Scientist: The target is an RGS domain-containing protein from Agamidae.

Target sequence: MFTRAVSRLSRKRPPSEINDSDSKPSGSQSNLNGTTRWATSLENLLEDPEGVNRFREFLKREFSEENVLFWIACEEFKKIQDKKQMQTKANDIYMTFLSSKASYQVNVEGQSRLDESILEIPHPLMFQKLQDQIFNLMKYDSYSRFLKSDMFLKLKQAEEQEENSPDAQNAAKRVSRMYNT

Starting binder sequence: QEEEEAEKIFKKYFREIQEEIRKNGSKSEKILEIVEAMLEQLKKKNFSDSRYYRRALRIYFAAKKLLAQ

Co-folded model of the target and the binder:
Amino acid sequence: MFTRAVSRLSRKRPPSEINDSDSKPSGSQSNLNGTTRWATSLENLLEDPEGVNRFREFLKREFSEENVLFWIACEEFKKIQDKKQMQTKANDIYMTFLSSKASYQVNVEGQSRLDESILEIPHPLMFQKLQDQIFNLMKYDSYSRFLKSDMFLKLKQAEEQEENSPDAQNAAKRVSRMYNT
Amino acid sequence: QEEEEAEKIFKKYFREIQEEIRKNGSKSEKILEIVEAMLEQLKKKNFSDSRYYRRALRIYFAAKKLLAQ
């Protein structure tokens, strides 16, 4: 009964409340979707599937796609509850990204490359420190370049042109006039 | 140590690759020249077993694939 899992559950904020991020007092306007939200933070970019796809495409062109793939794999890993599936996925992550023979080896500090002992007793946060390193690597390097890239700027420009199109503005004007009249 | 030196070599050439991408895109033939020089430098220093050499090889083949498109 004196397991750390119980202690951690009782001391950590329960995610079941969902009152944390979903009750944002002011975040329900123009930056909820699209390139503006992506430019606000890397966290926001990675929460949006379209943002992840575009950022992955950018990273692929810079030969660094493994960083976001590793980050995604670690996020998926944390959601696994079945112990056997967790062991299988942990081994897949290790062999794909961390072992000395990994095809998509990421550059993480601690050069242990997760010795076999890390796979002995898998738990949901076993990759967290490495995931944090990769997140920070992307945040202070690739993400900055993404926001300045021709790819991102063209996406932002195309989004702005759609918002300012005569058809979109005419439709908004007709709806507005209907309610005012 | 040896891994630190291999990392330093990799970072130098990777920065050159990033600059070439910024100027001329990821389909630039000069990227292959840069990564070939990186591979040779790592090999000369006996870093062929390092993760940096393996990553440089991956970049080499990825760049060749992009040029074939």

Colleague: All structures and binding effects here are computed rather than measured.

Scientist: I only have budget for variants that improve binding. Does mutating the binder's arginine 51 to isoleucine qualify?

Colleague: It doesn't; predicted binding drops sharply. Arg51, in helix 3, hydrogen-bonds to the target's Asn107 and the backbone of Val108. Isoleucine's side chain can't do that, and its branching may fit poorly against this loop. The variant has no reliably modelled binding position.

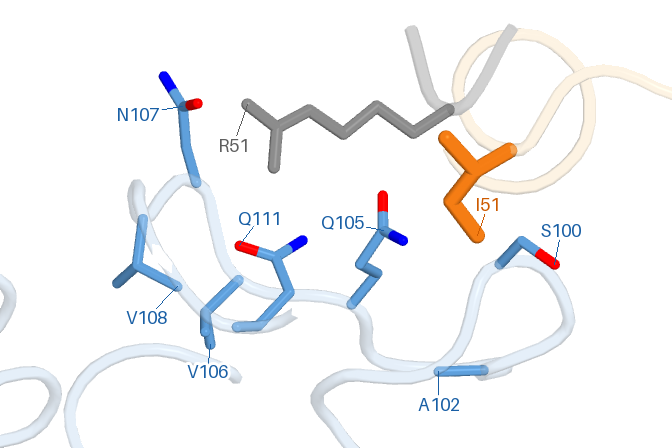
Arginine 51 to isoleucine near the target's Asn107 and Val108, with the old side chain gray, the new one orange and target residues blue. In every panel, a dashed line is a polar contact in that particular model; the text counts only contacts that most of the models share.

Scientist: Is the tyrosine 52 to glutamine variant predicted to bind more strongly?

Colleague: No, it appears comparable, so the parent stays. Tyr52, also in helix 3, hydrogen-bonds to the target's Asn107, while glutamine makes no lasting contact. The binder's Arg51 also loses its bond to the target's Val108 backbone. These bonds seem dispensable in this setting.

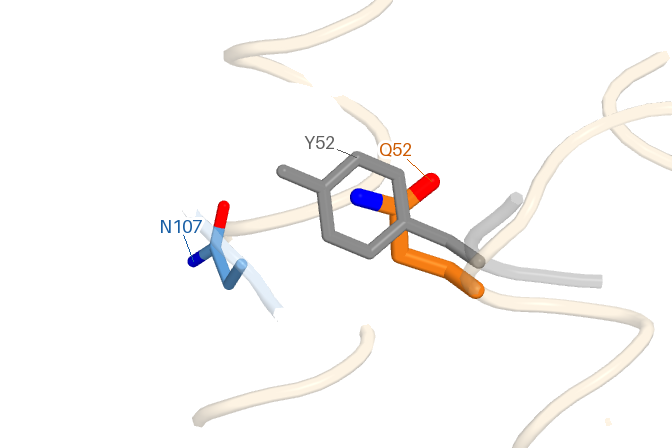
Tyrosine 52 to glutamine, with the target's Asn107.

Scientist: Would arginine 51 to leucine be a gain or a loss?

Colleague: A predicted loss, though smaller than with isoleucine. Leucine gives up the hydrogen bonds to the target's Asn107 and Val108 and rests against Gln105 instead. That contact apparently can't make up the difference.

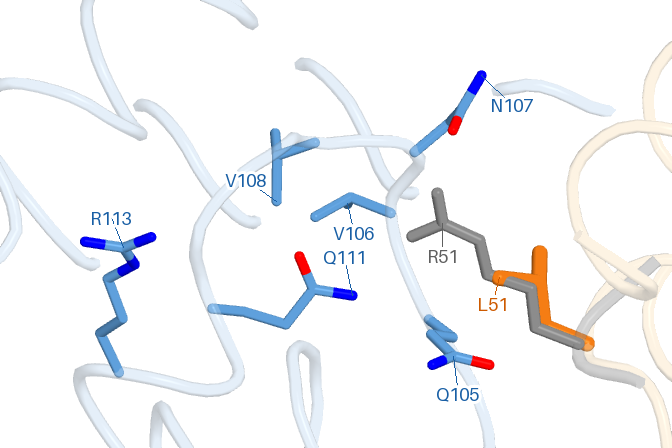
Arginine 51 to leucine, with the target's Gln105, Asn107 and Val108.

Scientist: Is the isoleucine 17 to valine variant worse at binding than the parent?

Colleague: No, it's predicted to be better, and it becomes the parent. Either side chain, in helix 1, sits against the target's Phe63, a ring surrounded by nonpolar residues from all three binder helices. Valine is one carbon smaller and may let the ring settle more comfortably, though the contacts don't show why it helps.

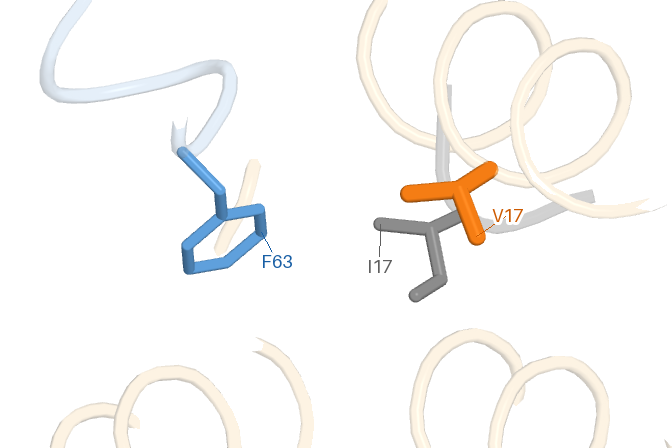
Isoleucine 17 to valine, with the target's Phe63.

Scientist: Does arginine 58 to threonine earn a place in my budget?

Colleague: It doesn't; computed binding falls steeply, with no dependable placement on the target. In this parent, Arg58 in helix 3 only grazes the target's Glu66, Ser103 and Gln105. In the starting design, though, it forms a salt bridge with Glu66 and lies against Tyr104. Threonine probably lacks the reach and charge for that site.

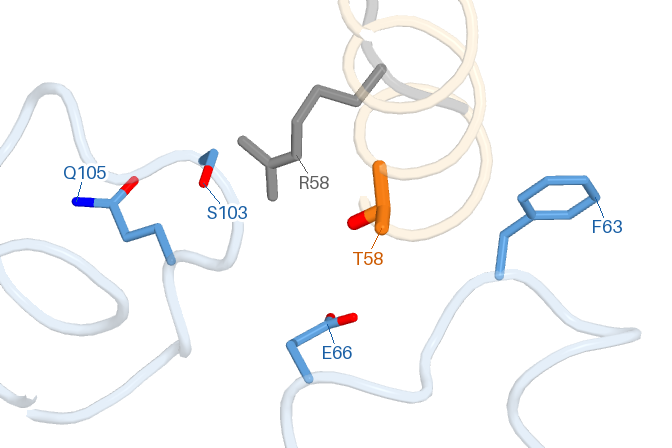
Arginine 58 to threonine, with the target's Glu66, Ser103 and Gln105.

Scientist: Is the arginine 54 to glycine variant expected to bind more strongly?

Colleague: No, it appears to bind far more weakly, and its position on the target is uncertain. From helix 3, Arg54 leans on the target's Ser100 and hydrogen-bonds to its backbone and to Gln105. Glycine has no side chain to supply those contacts and may also loosen the helix.

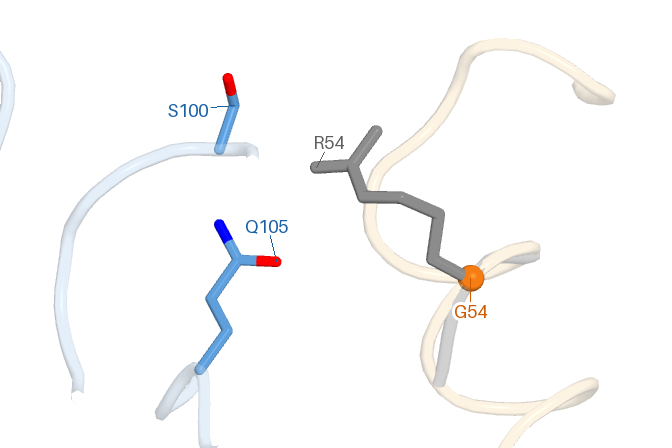
Arginine 54 to glycine, laid onto the parent's pose, with the target's Ser100 and Gln105.

Scientist: Would tyrosine 52 to glycine be a gain or a loss?

Colleague: A large predicted loss. Tyr52 now both touches and hydrogen-bonds to the target's Asn107, and glycine does neither. The binder's Arg51 settles against Asn107, but its loop residue Ser26 loses a hydrogen bond to the target's Arg61 backbone. Since glutamine is tolerated without a steady contact, the trouble may be glycine's flexibility within a helix.

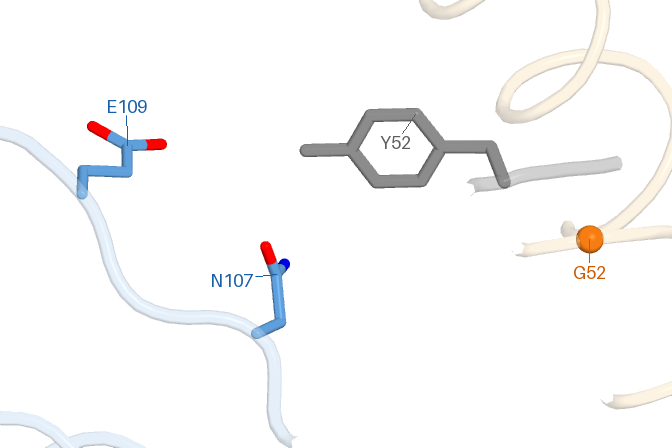
Tyrosine 52 to glycine, with the target's Asn107 and Glu109.

Scientist: Is the alanine 62 to glutamate variant worse than the parent?

Colleague: No, its predicted binding is better, so it's the new parent, with Val17 retained. This helix 3 position touches the target's Phe63 before and after. Glutamate's longer carbon stem could cover more of the ring while its charge points toward water, but that's an inference; no new salt bridge to the target appears there.

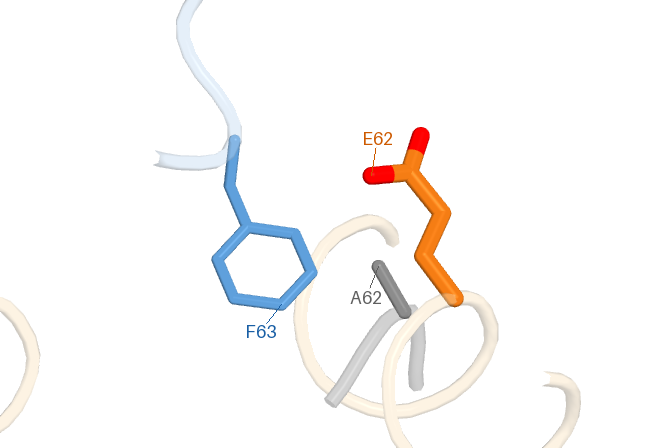
Alanine 62 to glutamate, with the target's Phe63.

Scientist: Does arginine 58 to lysine qualify as an improvement?

Colleague: It doesn't; predicted binding goes down a long way. In the current parent, Arg58 forms a salt bridge with the target's Glu66 and lies against Tyr104. Lysine keeps the Tyr104 contact but trades the bridge for a hydrogen bond to the Ser103 backbone. Positive charge alone seems insufficient; arginine's longer reach and broad, flat tip may be what Glu66 needs.

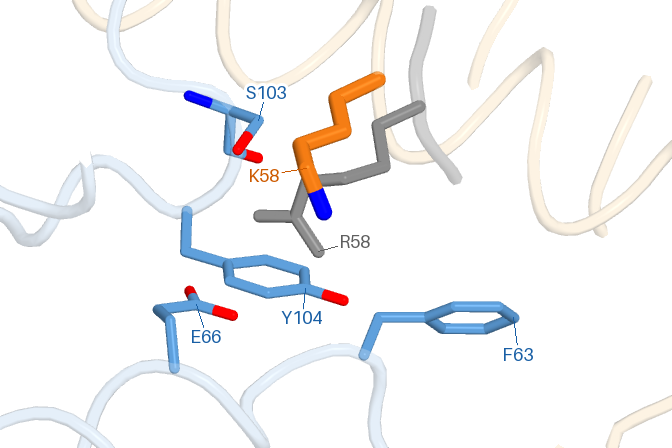
Arginine 58 to lysine, with the target's Glu66, Ser103 and Tyr104.

Scientist: Is the glutamate 62 to threonine variant predicted to bind more strongly?

Colleague: No, it appears much weaker. Threonine still touches the target's Phe63, the binder's Phe14 joins it there, and Arg58 gains a bond to the target's Ser103 backbone. But Tyr52 stops resting on the target's Asn107, and Arg54 and Arg55 lose hydrogen bonds to its Gln105 and Ser64, respectively. Threonine branches close to the backbone and suits helices less than alanine or glutamate, so it may shift helix 3.

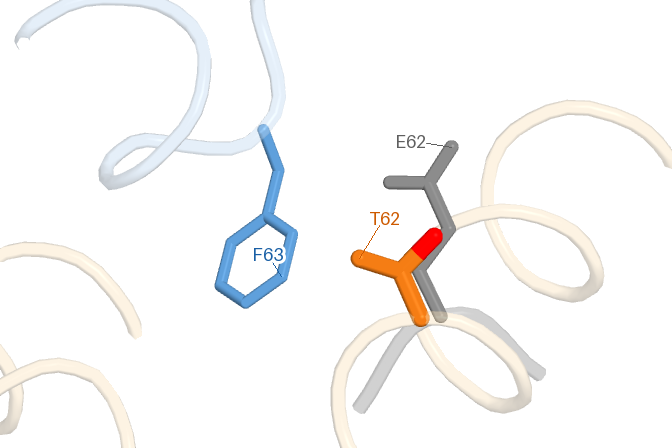
Glutamate 62 to threonine, with the target's Phe63.

Scientist: Taken together, would glutamate 7 to arginine, serine 26 to glutamine, arginine 55 to leucine and isoleucine 59 to threonine be a gain or a loss?

Colleague: A heavy predicted loss, leaving no trustworthy binding arrangement. In the parent, Glu7 in helix 1 brushes the target's Asn107, and Ser26 bonds to its Arg61 backbone. In helix 3, Arg55 hydrogen-bonds to the target's Ser64 and pairs with Glu66, while Ile59 sits against Phe63. Leucine can't form that salt bridge, and threonine puts a hydroxyl beside the ring, but no single mutation can be blamed.

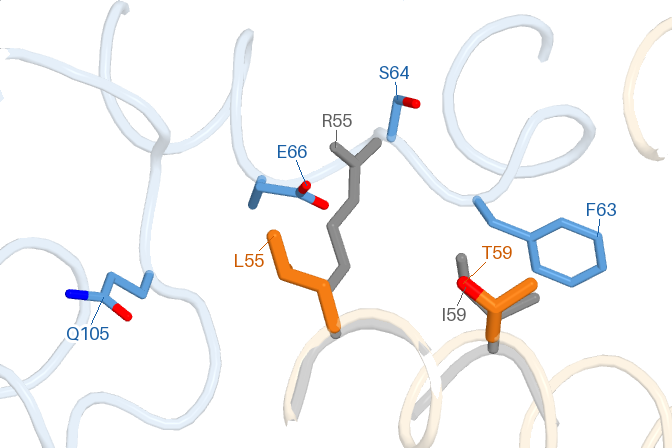
Arginine 55 to leucine and isoleucine 59 to threonine, laid onto the parent's pose, with the target's Phe63, Ser64 and Glu66.

Scientist: Is the arginine 54 to tyrosine variant worse than the parent?

Colleague: Yes, far worse in the predictions, again without a settled position. Tyrosine has bulk and a hydroxyl, but its rigid ring probably can't reproduce arginine's hydrogen bonds to the target's Ser100 backbone and Gln105. Alongside glycine, this suggests that filling the space isn't enough.

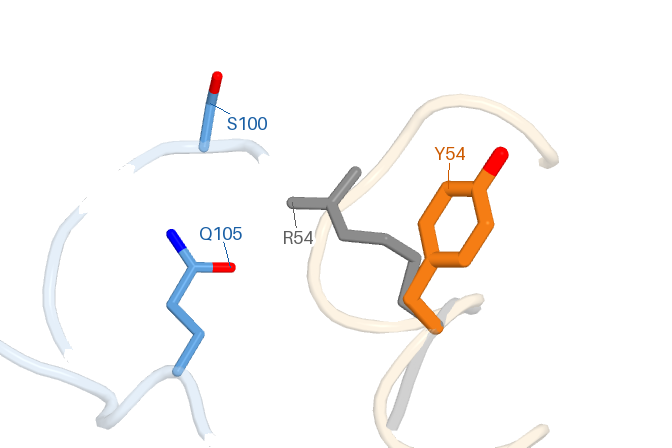
Arginine 54 to tyrosine, laid onto the parent's pose, with the target's Ser100 and Gln105.

Scientist: Should my budget cover combining glutamine 18 to serine, arginine 54 to histidine, isoleucine 59 to arginine and alanine 63 to glutamine?

Colleague: It shouldn't; predicted binding drops greatly, and no convincing complex emerges. The parent's Gln18, in helix 1, only skims the target's Glu62, Asp141 and Arg145. Histidine is probably too short to replace Arg54 at the target's Ser100 and Gln105. The binder's Ile59 and Ala63 both touch the target's Phe63, where larger, polar replacements could crowd the ring. These effects can't be separated.

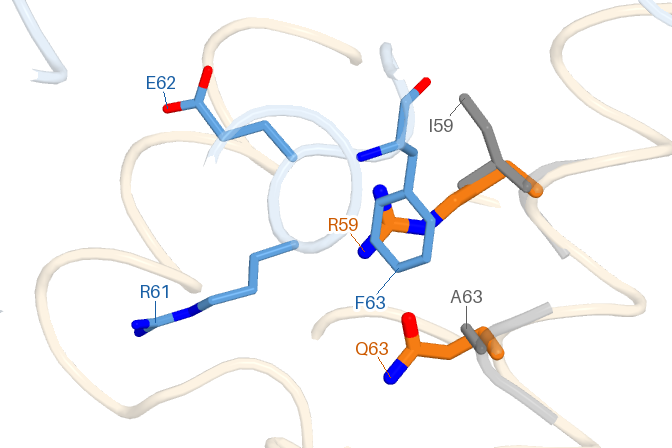
Isoleucine 59 to arginine and alanine 63 to glutamine, laid onto the parent's pose, with the target's Arg61, Glu62 and Phe63.

Scientist: Is the tyrosine 52 to lysine variant predicted to bind more strongly?

Colleague: No, it appears far weaker. Lysine only grazes the target's Asn107, which tyrosine touches and hydrogen-bonds to. The binder's Glu7 picks up a bond to Asn107, but Arg54 loses its bond to the target's Gln105. Neutral glutamine is tolerated in an earlier parent, so perhaps added positive charge among the binder's nearby arginines unsettles this region.

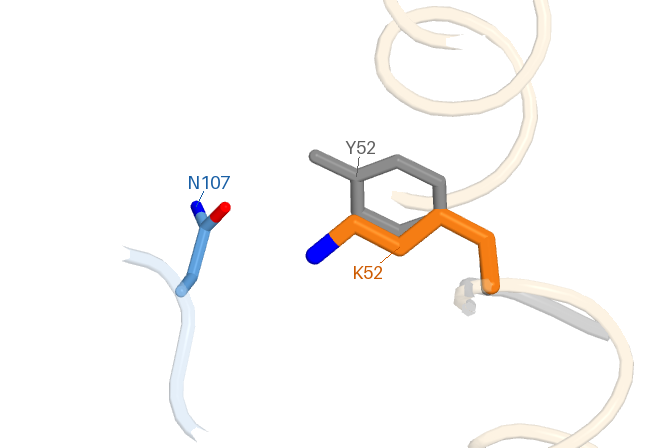
Tyrosine 52 to lysine, with the target's Asn107.

Scientist: Would glutamate 3 to lysine, glutamine 18 to arginine, asparagine 24 to glutamate and arginine 51 to methionine together be a gain or a loss?

Colleague: A predicted gain, and all four pass into the new parent. In helix 1, Lys3 forms a salt bridge with the target's Glu109, where glutamate had no lasting contact. Arg18 lies against the target's Arg145, which glutamine only skimmed, despite their like charges. Position 24 stays clear of the target. Met51 replaces arginine's hydrogen bond to the target's Asn107 with close packing, while Tyr52 stops packing there.

Unbranched, flexible methionine may fit where isoleucine and leucine don't, and the new salt bridge plausibly helps, but no mutation can be credited individually.

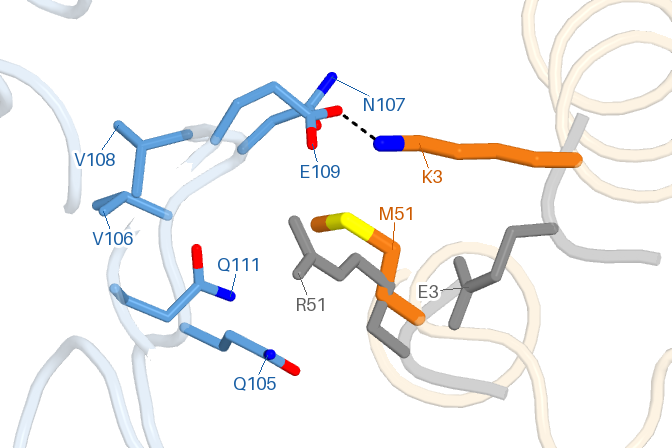
Arginine 51 to methionine and glutamate 3 to lysine, with the target's Asn107 and Glu109.

Scientist: Is the phenylalanine 14 to histidine variant worse than the parent?

Colleague: Yes, predicted binding is worse, so the parent stands. Phe14, in helix 1, only brushes the target's Glu62 and Ser64, and histidine adds a hydrogen bond to the Glu62 backbone. However, the binder's Ser26 and Arg55 lose their bonds to the target's Arg61 backbone and Ser64, and Ile31 in helix 2 leaves the target's Phe63. Phenylalanine may support the packing that holds these residues in place.

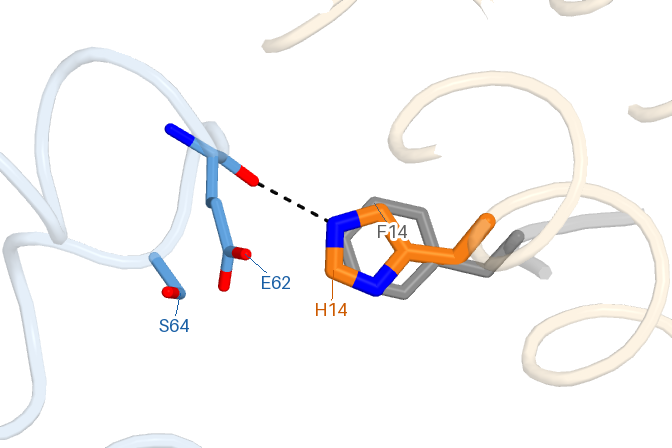
Phenylalanine 14 to histidine, with the target's Glu62 and Ser64.

Scientist: Which design is best overall?

Colleague: The current parent, carrying Lys3, Val17, Arg18, Glu24, Met51 and Glu62. It's predicted to bind far better than the start, with a confidently modelled interface.

Final binder sequence: QEKEEAEKIFKKYFREVREEIRKEGSKSEKILEIVEAMLEQLKKKNFSDSMYYRRALRIYFEAKKLLAQ

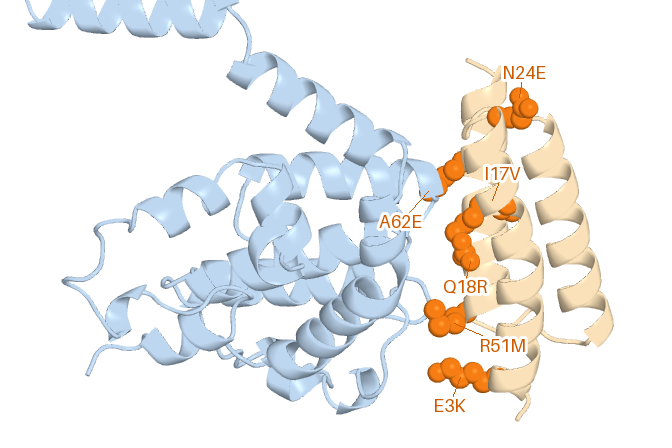
The whole final complex, with the target pale blue, the binder pale orange and side chains that differ from the start as orange spheres.

Scientist: What does this target want from a binder?

Colleague: The predictions favor a mostly nonpolar pocket around the target's Phe63, made from the binder's Val17, Ile21, Ile31, Ile59, Ala63 and Leu66, along with Glu62. Valine beats isoleucine at 17, and glutamate beats alanine and threonine at 62.

They also favor arginines along helix 3: Arg54 for the target's Ser100 backbone and Gln105, Arg58 for Glu66 and Tyr104, and, less directly tested, Arg55 for Ser64 and Glu66. At the target's Asn107, they favor tyrosine at 52, with glutamine tolerated, and a long, flexible side chain at 51. The binder's Lys3 and Arg18 reach the target's Glu109 and Arg145, though their support comes only from a combined variant, and Ser26 holds the target's Arg61 backbone.

They argue against replacing Arg54 or Arg58, even with lysine at 58, and against isoleucine or leucine at 51, glycine or lysine at 52, and histidine at 14. Polar replacements at 59 and 63 look risky too, though they appear only alongside other mutations.